The target was an ApeI dehydratase-like domain-containing protein from Gammaproteobacteria.

Target sequence: MTKRKPTIISTQTQAQDDNQPSVVITMRVDDDILDFTGHFPGHPLLPGVTQVDWAIYYGQIYLQANSVFQGMEVLKFQEPILPNAEVELELRWVKDKEKLYFSFSSKQGESMSKHSSGRILLGQ

Starting nanobody, numbered sequentially rather than by an antibody scheme: QLQLVESGGGLVQAGGSLRLSCTASGSDYPIGWFRQGPGKEREFVAYIRVSSGNAYYADSVKGRFTISRDNAKNTLYLQMNSLKSEDTAVYYCAAIDLFFGLILVWGKGTRVTVSS

All structures and effects described here are a model's predictions, and none has been checked by experiment.

## Mutant 1: G101A

With G101A, predicted binding went up. The binder's Gly101 had made a backbone hydrogen bond to target His39. Alanine kept that bond and also packed against His39 and Pro47, so its methyl group probably filled a small space beside the two rings. This mutant became the parent.

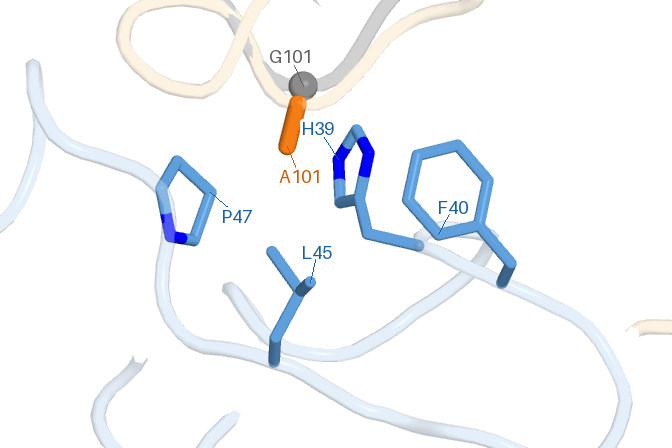
G101A beside target His39, Phe40, Leu45 and Pro47, with the old residue gray, the new one orange and the target blue. Each close-up shows one of several predicted models, with close polar atoms joined by dashes; a bond that most other predictions lack is treated as absent in the text.

## Mutant 2: F100M

The F100M variant's engagement with the target was predicted to hold steady. Binder Phe100 only grazed target His39 and Pro47, and methionine grazed just His39, which suggests that the aromatic ring had contributed little. The parent kept Phe100.

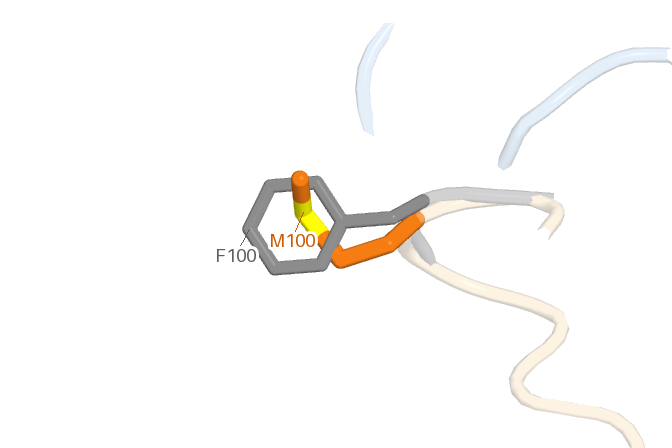
F100M, with no target residue near enough to be drawn.

## Mutant 3: N54R, F99W, A101Q

Together, N54R, F99W and A101Q severely compromised predicted affinity and were dropped. In the parent, Asn54 brushed target Glu79, Phe99 lay against target Gly48, Val49 and Phe77, and Ala101 sat against target His39 and Pro47. The mutant could not be placed reliably. Enlarging two closely packed residues may have crowded the interface, but no single swap could be blamed.

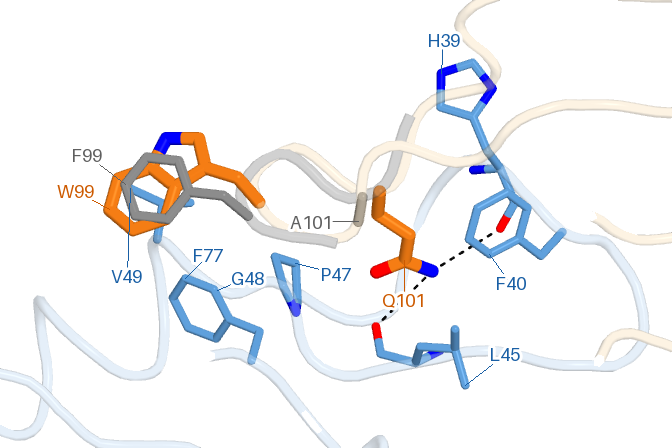
F99W and A101Q among target His39, Phe40, Pro47, Gly48, Val49 and Phe77.

## Mutant 4: Y47F

Computed binding went down sharply with Y47F. Binder Tyr47 had rested against target His43, while the phenylalanine version had no dependable pose. That packing alone did not explain the loss, since the ring was retained. The missing hydroxyl presumably had a polar role, and tyrosine stayed.

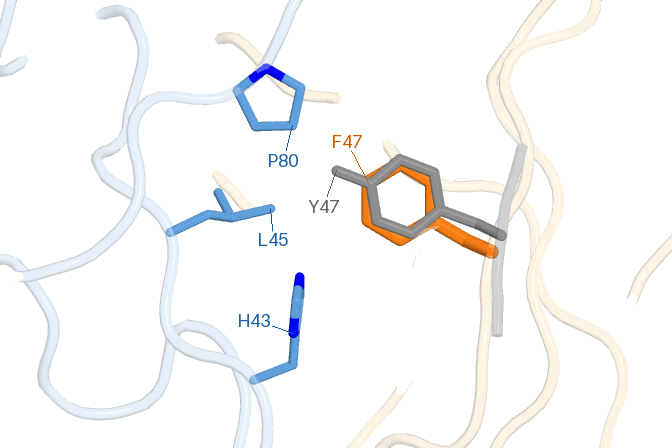
Y47F near target His43, Leu45 and Pro80.

## Mutant 5: Y47N, R49F, F99V

The variant carrying Y47N, R49F and F99V saw its modelled engagement fade badly. It replaced the binder's ring against target His43, the arginine that hydrogen-bonded to the backbone of target Phe77 and Gln78, and the ring against target Gly48, Val49 and Phe77. No trustworthy pose emerged. Lost packing and lost hydrogen bonds were both plausible causes, and the parent was retained.

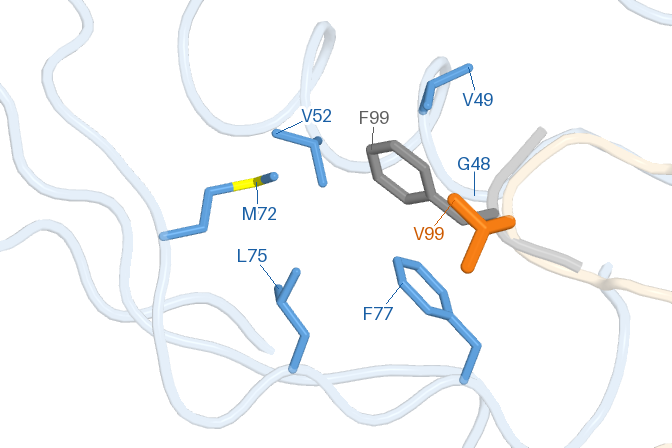
F99V with target Gly48, Val49, Val52, Met72, Leu75 and Phe77.

## Mutant 6: S52Q

The S52Q swap reduced predicted affinity. Binder Ser52 had hydrogen-bonded to target Glu79, and the mutant's placement was uncertain. Glutamine can also donate to a carboxylate, but its longer side chain may have overshot a partner that serine reached comfortably. Serine was kept.

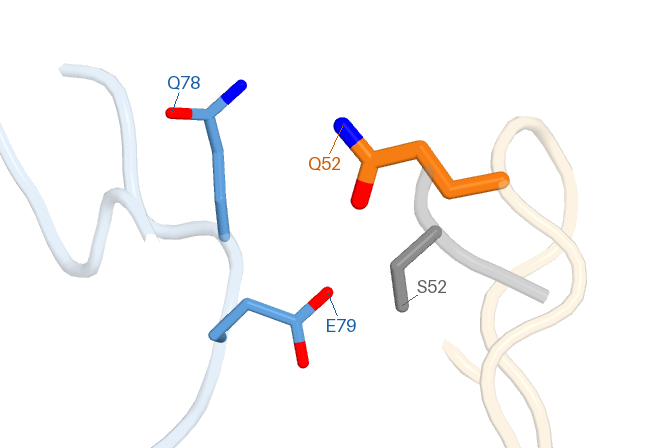
S52Q next to target Gln78 and Glu79.

## Mutant 7: Y56R

Expected binding fell with Y56R. Binder Tyr56 had done two jobs, packing against target His43 and Pro80 and hydrogen-bonding to Glu79. Arginine could in principle pair with that glutamate, but the model settled on no clear arrangement. A flexible, charged chain was apparently a poor substitute for a flat ring with a hydroxyl, and the swap was discarded.

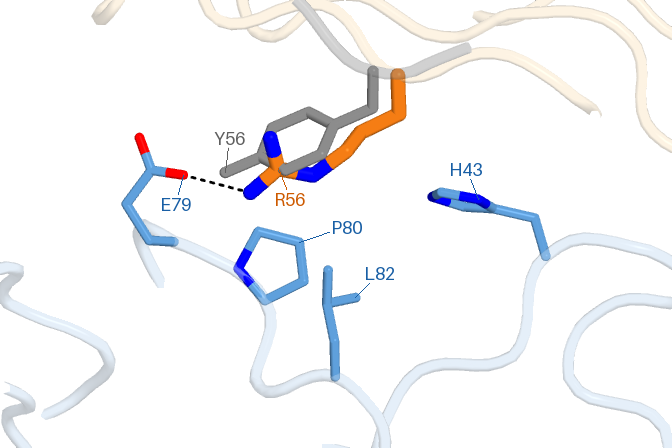
Y56R with target His43, Glu79, Pro80 and Leu82.

## Mutant 8: L98M

The L98M variant's computed engagement remained about level. Both residues made the same main-chain hydrogen bond to target Gly48 and packed against Leu45, while methionine traded leucine's contact with target Phe77 for one with Pro80. Another hydrophobic side chain of similar bulk seemed to serve equally well. Leu98 stayed in the parent.

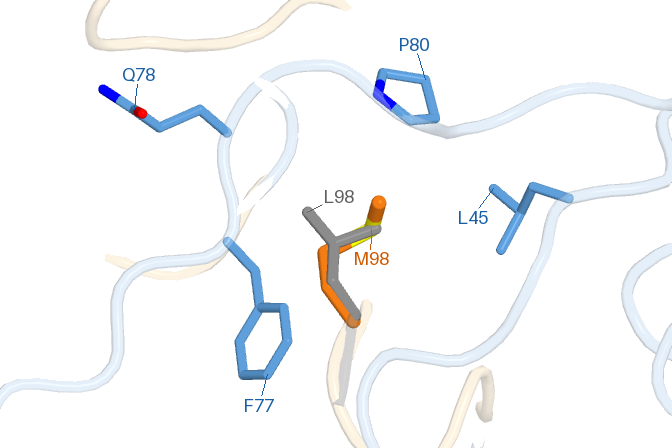
L98M among target Leu45, Phe77, Gln78 and Pro80.

## Mutant 9: N54E

The N54E swap compromised modelled affinity and was not kept. Binder Asn54 had only lightly touched target Glu79, and the mutant gave no reliable pose. Repulsion between neighboring carboxylates was a reasonable inference, since charge can matter even where direct contact is slight.

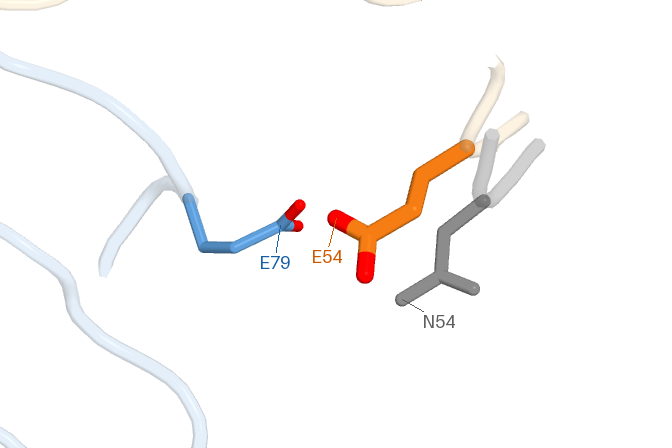
N54E laid onto the parent's pose, beside target Glu79.

## Mutant 10: R49K, Y56V, I103V

With R49K, Y56V and I103V, predicted binding went down, leaving the parent unchanged. Its Arg49 had bonded to the backbone of target Phe77 and Gln78, Tyr56 had engaged target His43, Glu79 and Pro80, and Ile103 had leaned on target Phe40. The new contacts could not be assigned. Valine cannot reproduce tyrosine's side-chain hydrogen bond, though the three effects were not separable.

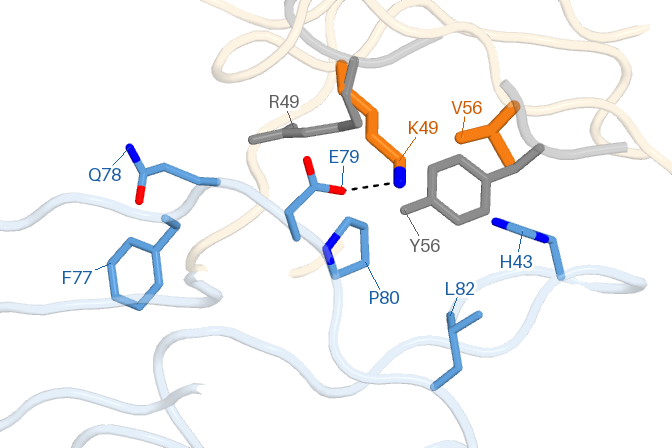
R49K and Y56V with target His43, Phe77, Gln78, Glu79, Pro80 and Leu82.

## Mutant 11: F99W

The F99W variant's engagement was predicted to weaken. Besides packing with its ring, binder Phe99 had made backbone-to-backbone hydrogen bonds with target Gly48 and Val49. Tryptophan left the pose unresolved. The larger indole may have been unable to fit without pulling the main chain away from those partners, and phenylalanine remained.

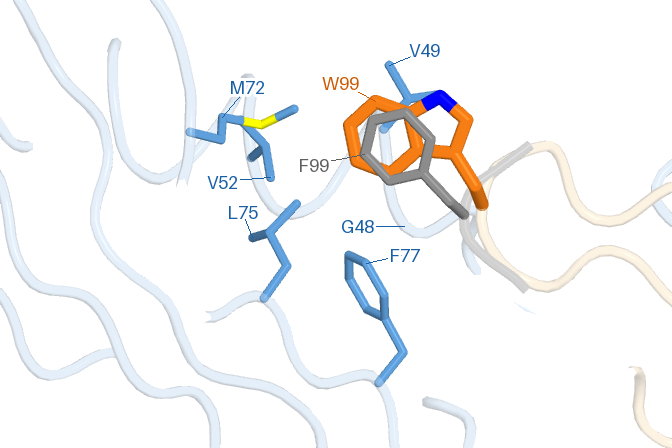
F99W with target Gly48, Val49, Val52, Met72, Leu75 and Phe77.

## Mutant 12: Y56L, F100E, I103Y

The combination of Y56L, F100E and I103Y cut computed affinity drastically and was set aside. It removed the binder hydroxyl that bonded to target Glu79, put a charge where Phe100 had skimmed target His39 and Pro47, and enlarged the residue against target Phe40. Any of these could have hurt, and there was no credible pose to distinguish among them.

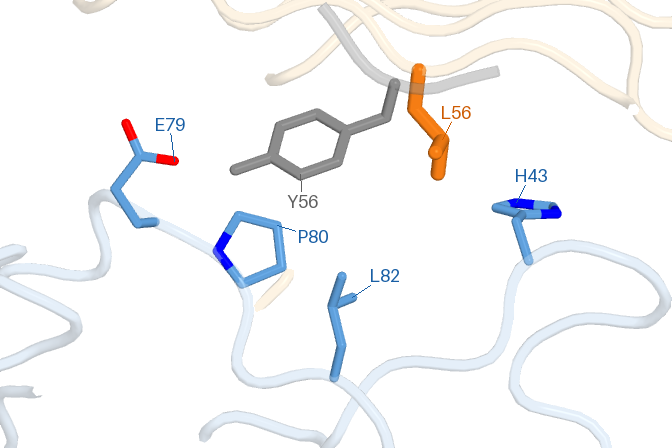
Y56L near target His43, Glu79, Pro80 and Leu82.

## Mutant 13: R49H, S51L, L98Y

Modelled binding dropped with R49H, S51L and L98Y, and the parent stood. The mutant's position on the target was unclear. Histidine may have been too short for Arg49's bonds to the target backbone, or tyrosine too bulky for Leu98's place against target Leu45 and Phe77. Binder Ser51 had made no consistent contact, although that did not clear its swap.

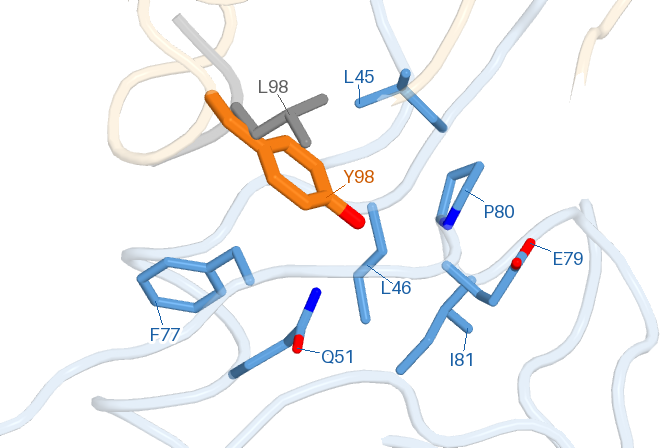
L98Y among target Leu45, Leu46, Gln51, Phe77, Glu79, Pro80 and Ile81.

## Mutant 14: P30I, L102E, I103V

The variant with P30I, L102E and I103V was predicted to engage the target more strongly. Binder position 30 had no lasting contact before or after, position 102 still only brushed target Phe40, and Val103 touched Phe40 more lightly than isoleucine had. These contacts did not explain the gain.

Elsewhere, binder Tyr47 gained a hydrogen bond to target His43 and packing against Pro80. The benefit may therefore have been indirect, and the new bond fitted the earlier cost of removing that tyrosine's hydroxyl. No swap could be credited alone, and all three entered the new parent.

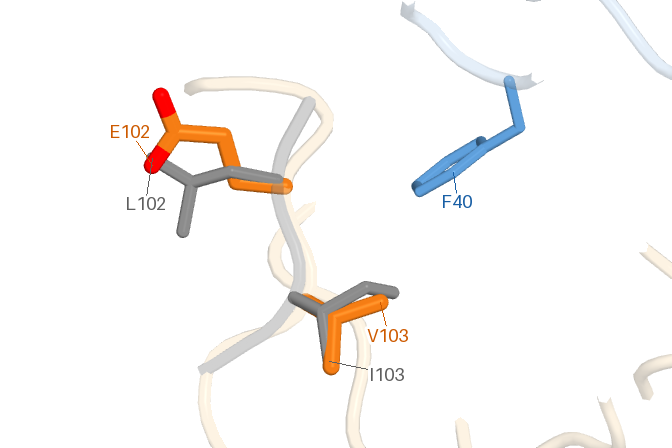
I103V and L102E beside target Phe40.

## Mutant 15: L98V

The L98V swap greatly reduced predicted affinity. Valine preserved the main-chain bond to target Gly48 and the packing against Phe77, but lost Leu45. Binder Tyr56 also lost its packing against target His43. Since leucine and methionine both reached Leu45, the short, beta-branched valine probably lacked the necessary length. Leucine was retained.

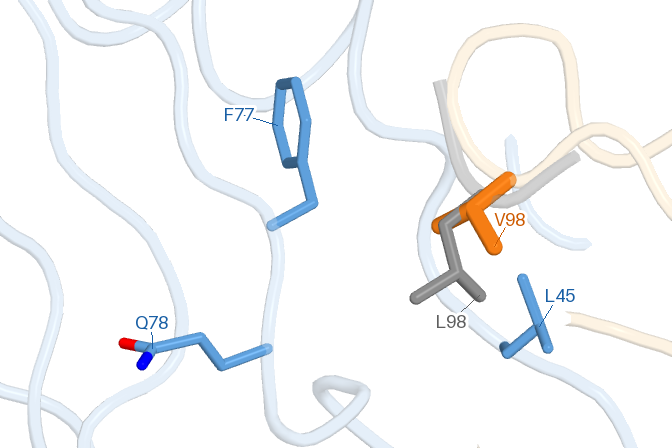
L98V with target Leu45, Phe77 and Gln78.

## Mutant 16: Y47D, R49E, F99A

With Y47D, R49E and F99A, computed binding went down and the nanobody shifted. Its Asp47 still bonded to and packed against target His43 but lost Leu45 and Pro80. Binder Glu49 gave up arginine's bonds to the target backbone and merely skimmed His43. Binder Ala99 lost the bonds to target Gly48 and Val49, lying against Phe77 and Gln78 instead.

Binder Ile30 and Asn54 picked up target His43, and binder Phe44 moved from His43 to Pro41. Meanwhile, binder Phe34 lost target Phe40, and binder Ser52 lost target Glu79. The new contacts apparently did not repay the losses, and none of the swaps was kept.

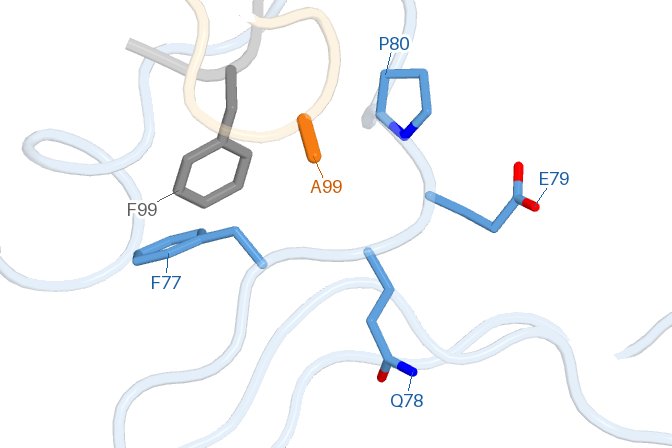
F99A with the parent laid onto the new pose, near target Phe77, Gln78, Glu79 and Pro80.

## Mutant 17: R49T

The R49T variant's predicted engagement intensified. Binder Arg49 had bonded to the backbone of target Phe77 and Gln78 and packed against Gln78. Threonine instead hydrogen-bonded to and packed against target Glu79, while binder Ser51 gained contact with Gln78. A compact hydroxyl side chain may have let this stretch sit more snugly, with less flexibility to lose on binding. Arginine thus proved replaceable, which the combined swaps at this position had not revealed. R49T was carried forward.

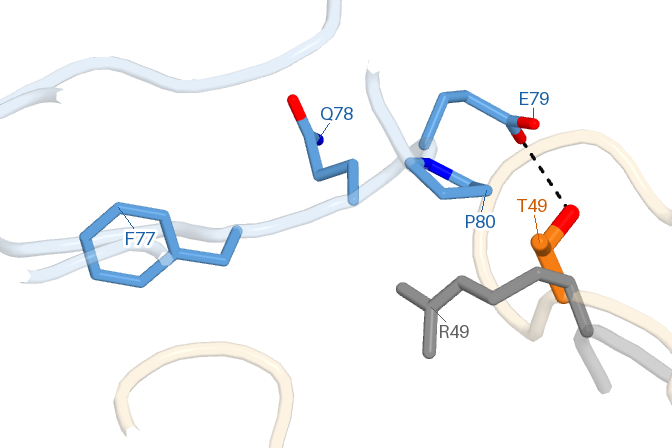
R49T beside target Phe77, Gln78, Glu79 and Pro80.

## The resulting design and the target's preferences

The best design carried P30I, R49T, G101A, L102E and I103V. It was predicted to bind far better than the starting nanobody, with moderate confidence in the modelled interface.

Final sequence: QLQLVESGGGLVQAGGSLRLSCTASGSDYIIGWFRQGPGKEREFVAYITVSSGNAYYADSVKGRFTISRDNAKNTLYLQMNSLKSEDTAVYYCAAIDLFFAEVLVWGKGTRVTVSS

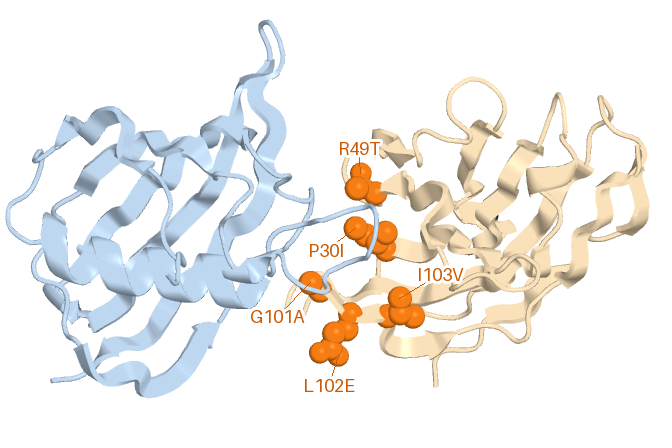
The whole final complex, with the target pale blue, the binder pale orange and the side chains that differ from the start as orange spheres.

The predictions favored a binder loop whose backbone bonded to target His39, Gly48 and Val49, carrying closely sized hydrophobic side chains. That meant leucine or methionine at 98 to reach target Leu45, phenylalanine at 99 against target Val49, Met72 and Phe77, and alanine rather than glycine at 101. Position 100 tolerated methionine.

Around target Glu79, they favored neutral hydrogen-bond donors on the binder: Thr49, Ser52, Asn54 and Tyr56. Binder Tyr47 and Tyr56 each supplied both a hydroxyl and a ring, packing against target His43 and Pro80. In the final model, binder Phe44 also met His43, and binder Phe34, Ile96 and Val103 covered target Phe40, though none of these four was tested alone.

The predictions argued against shortening binder position 98 to valine, enlarging 99 to tryptophan, lengthening 52 to glutamine, putting an acid at 54, removing the hydroxyl at 47, or trading the tyrosine at 56 for arginine.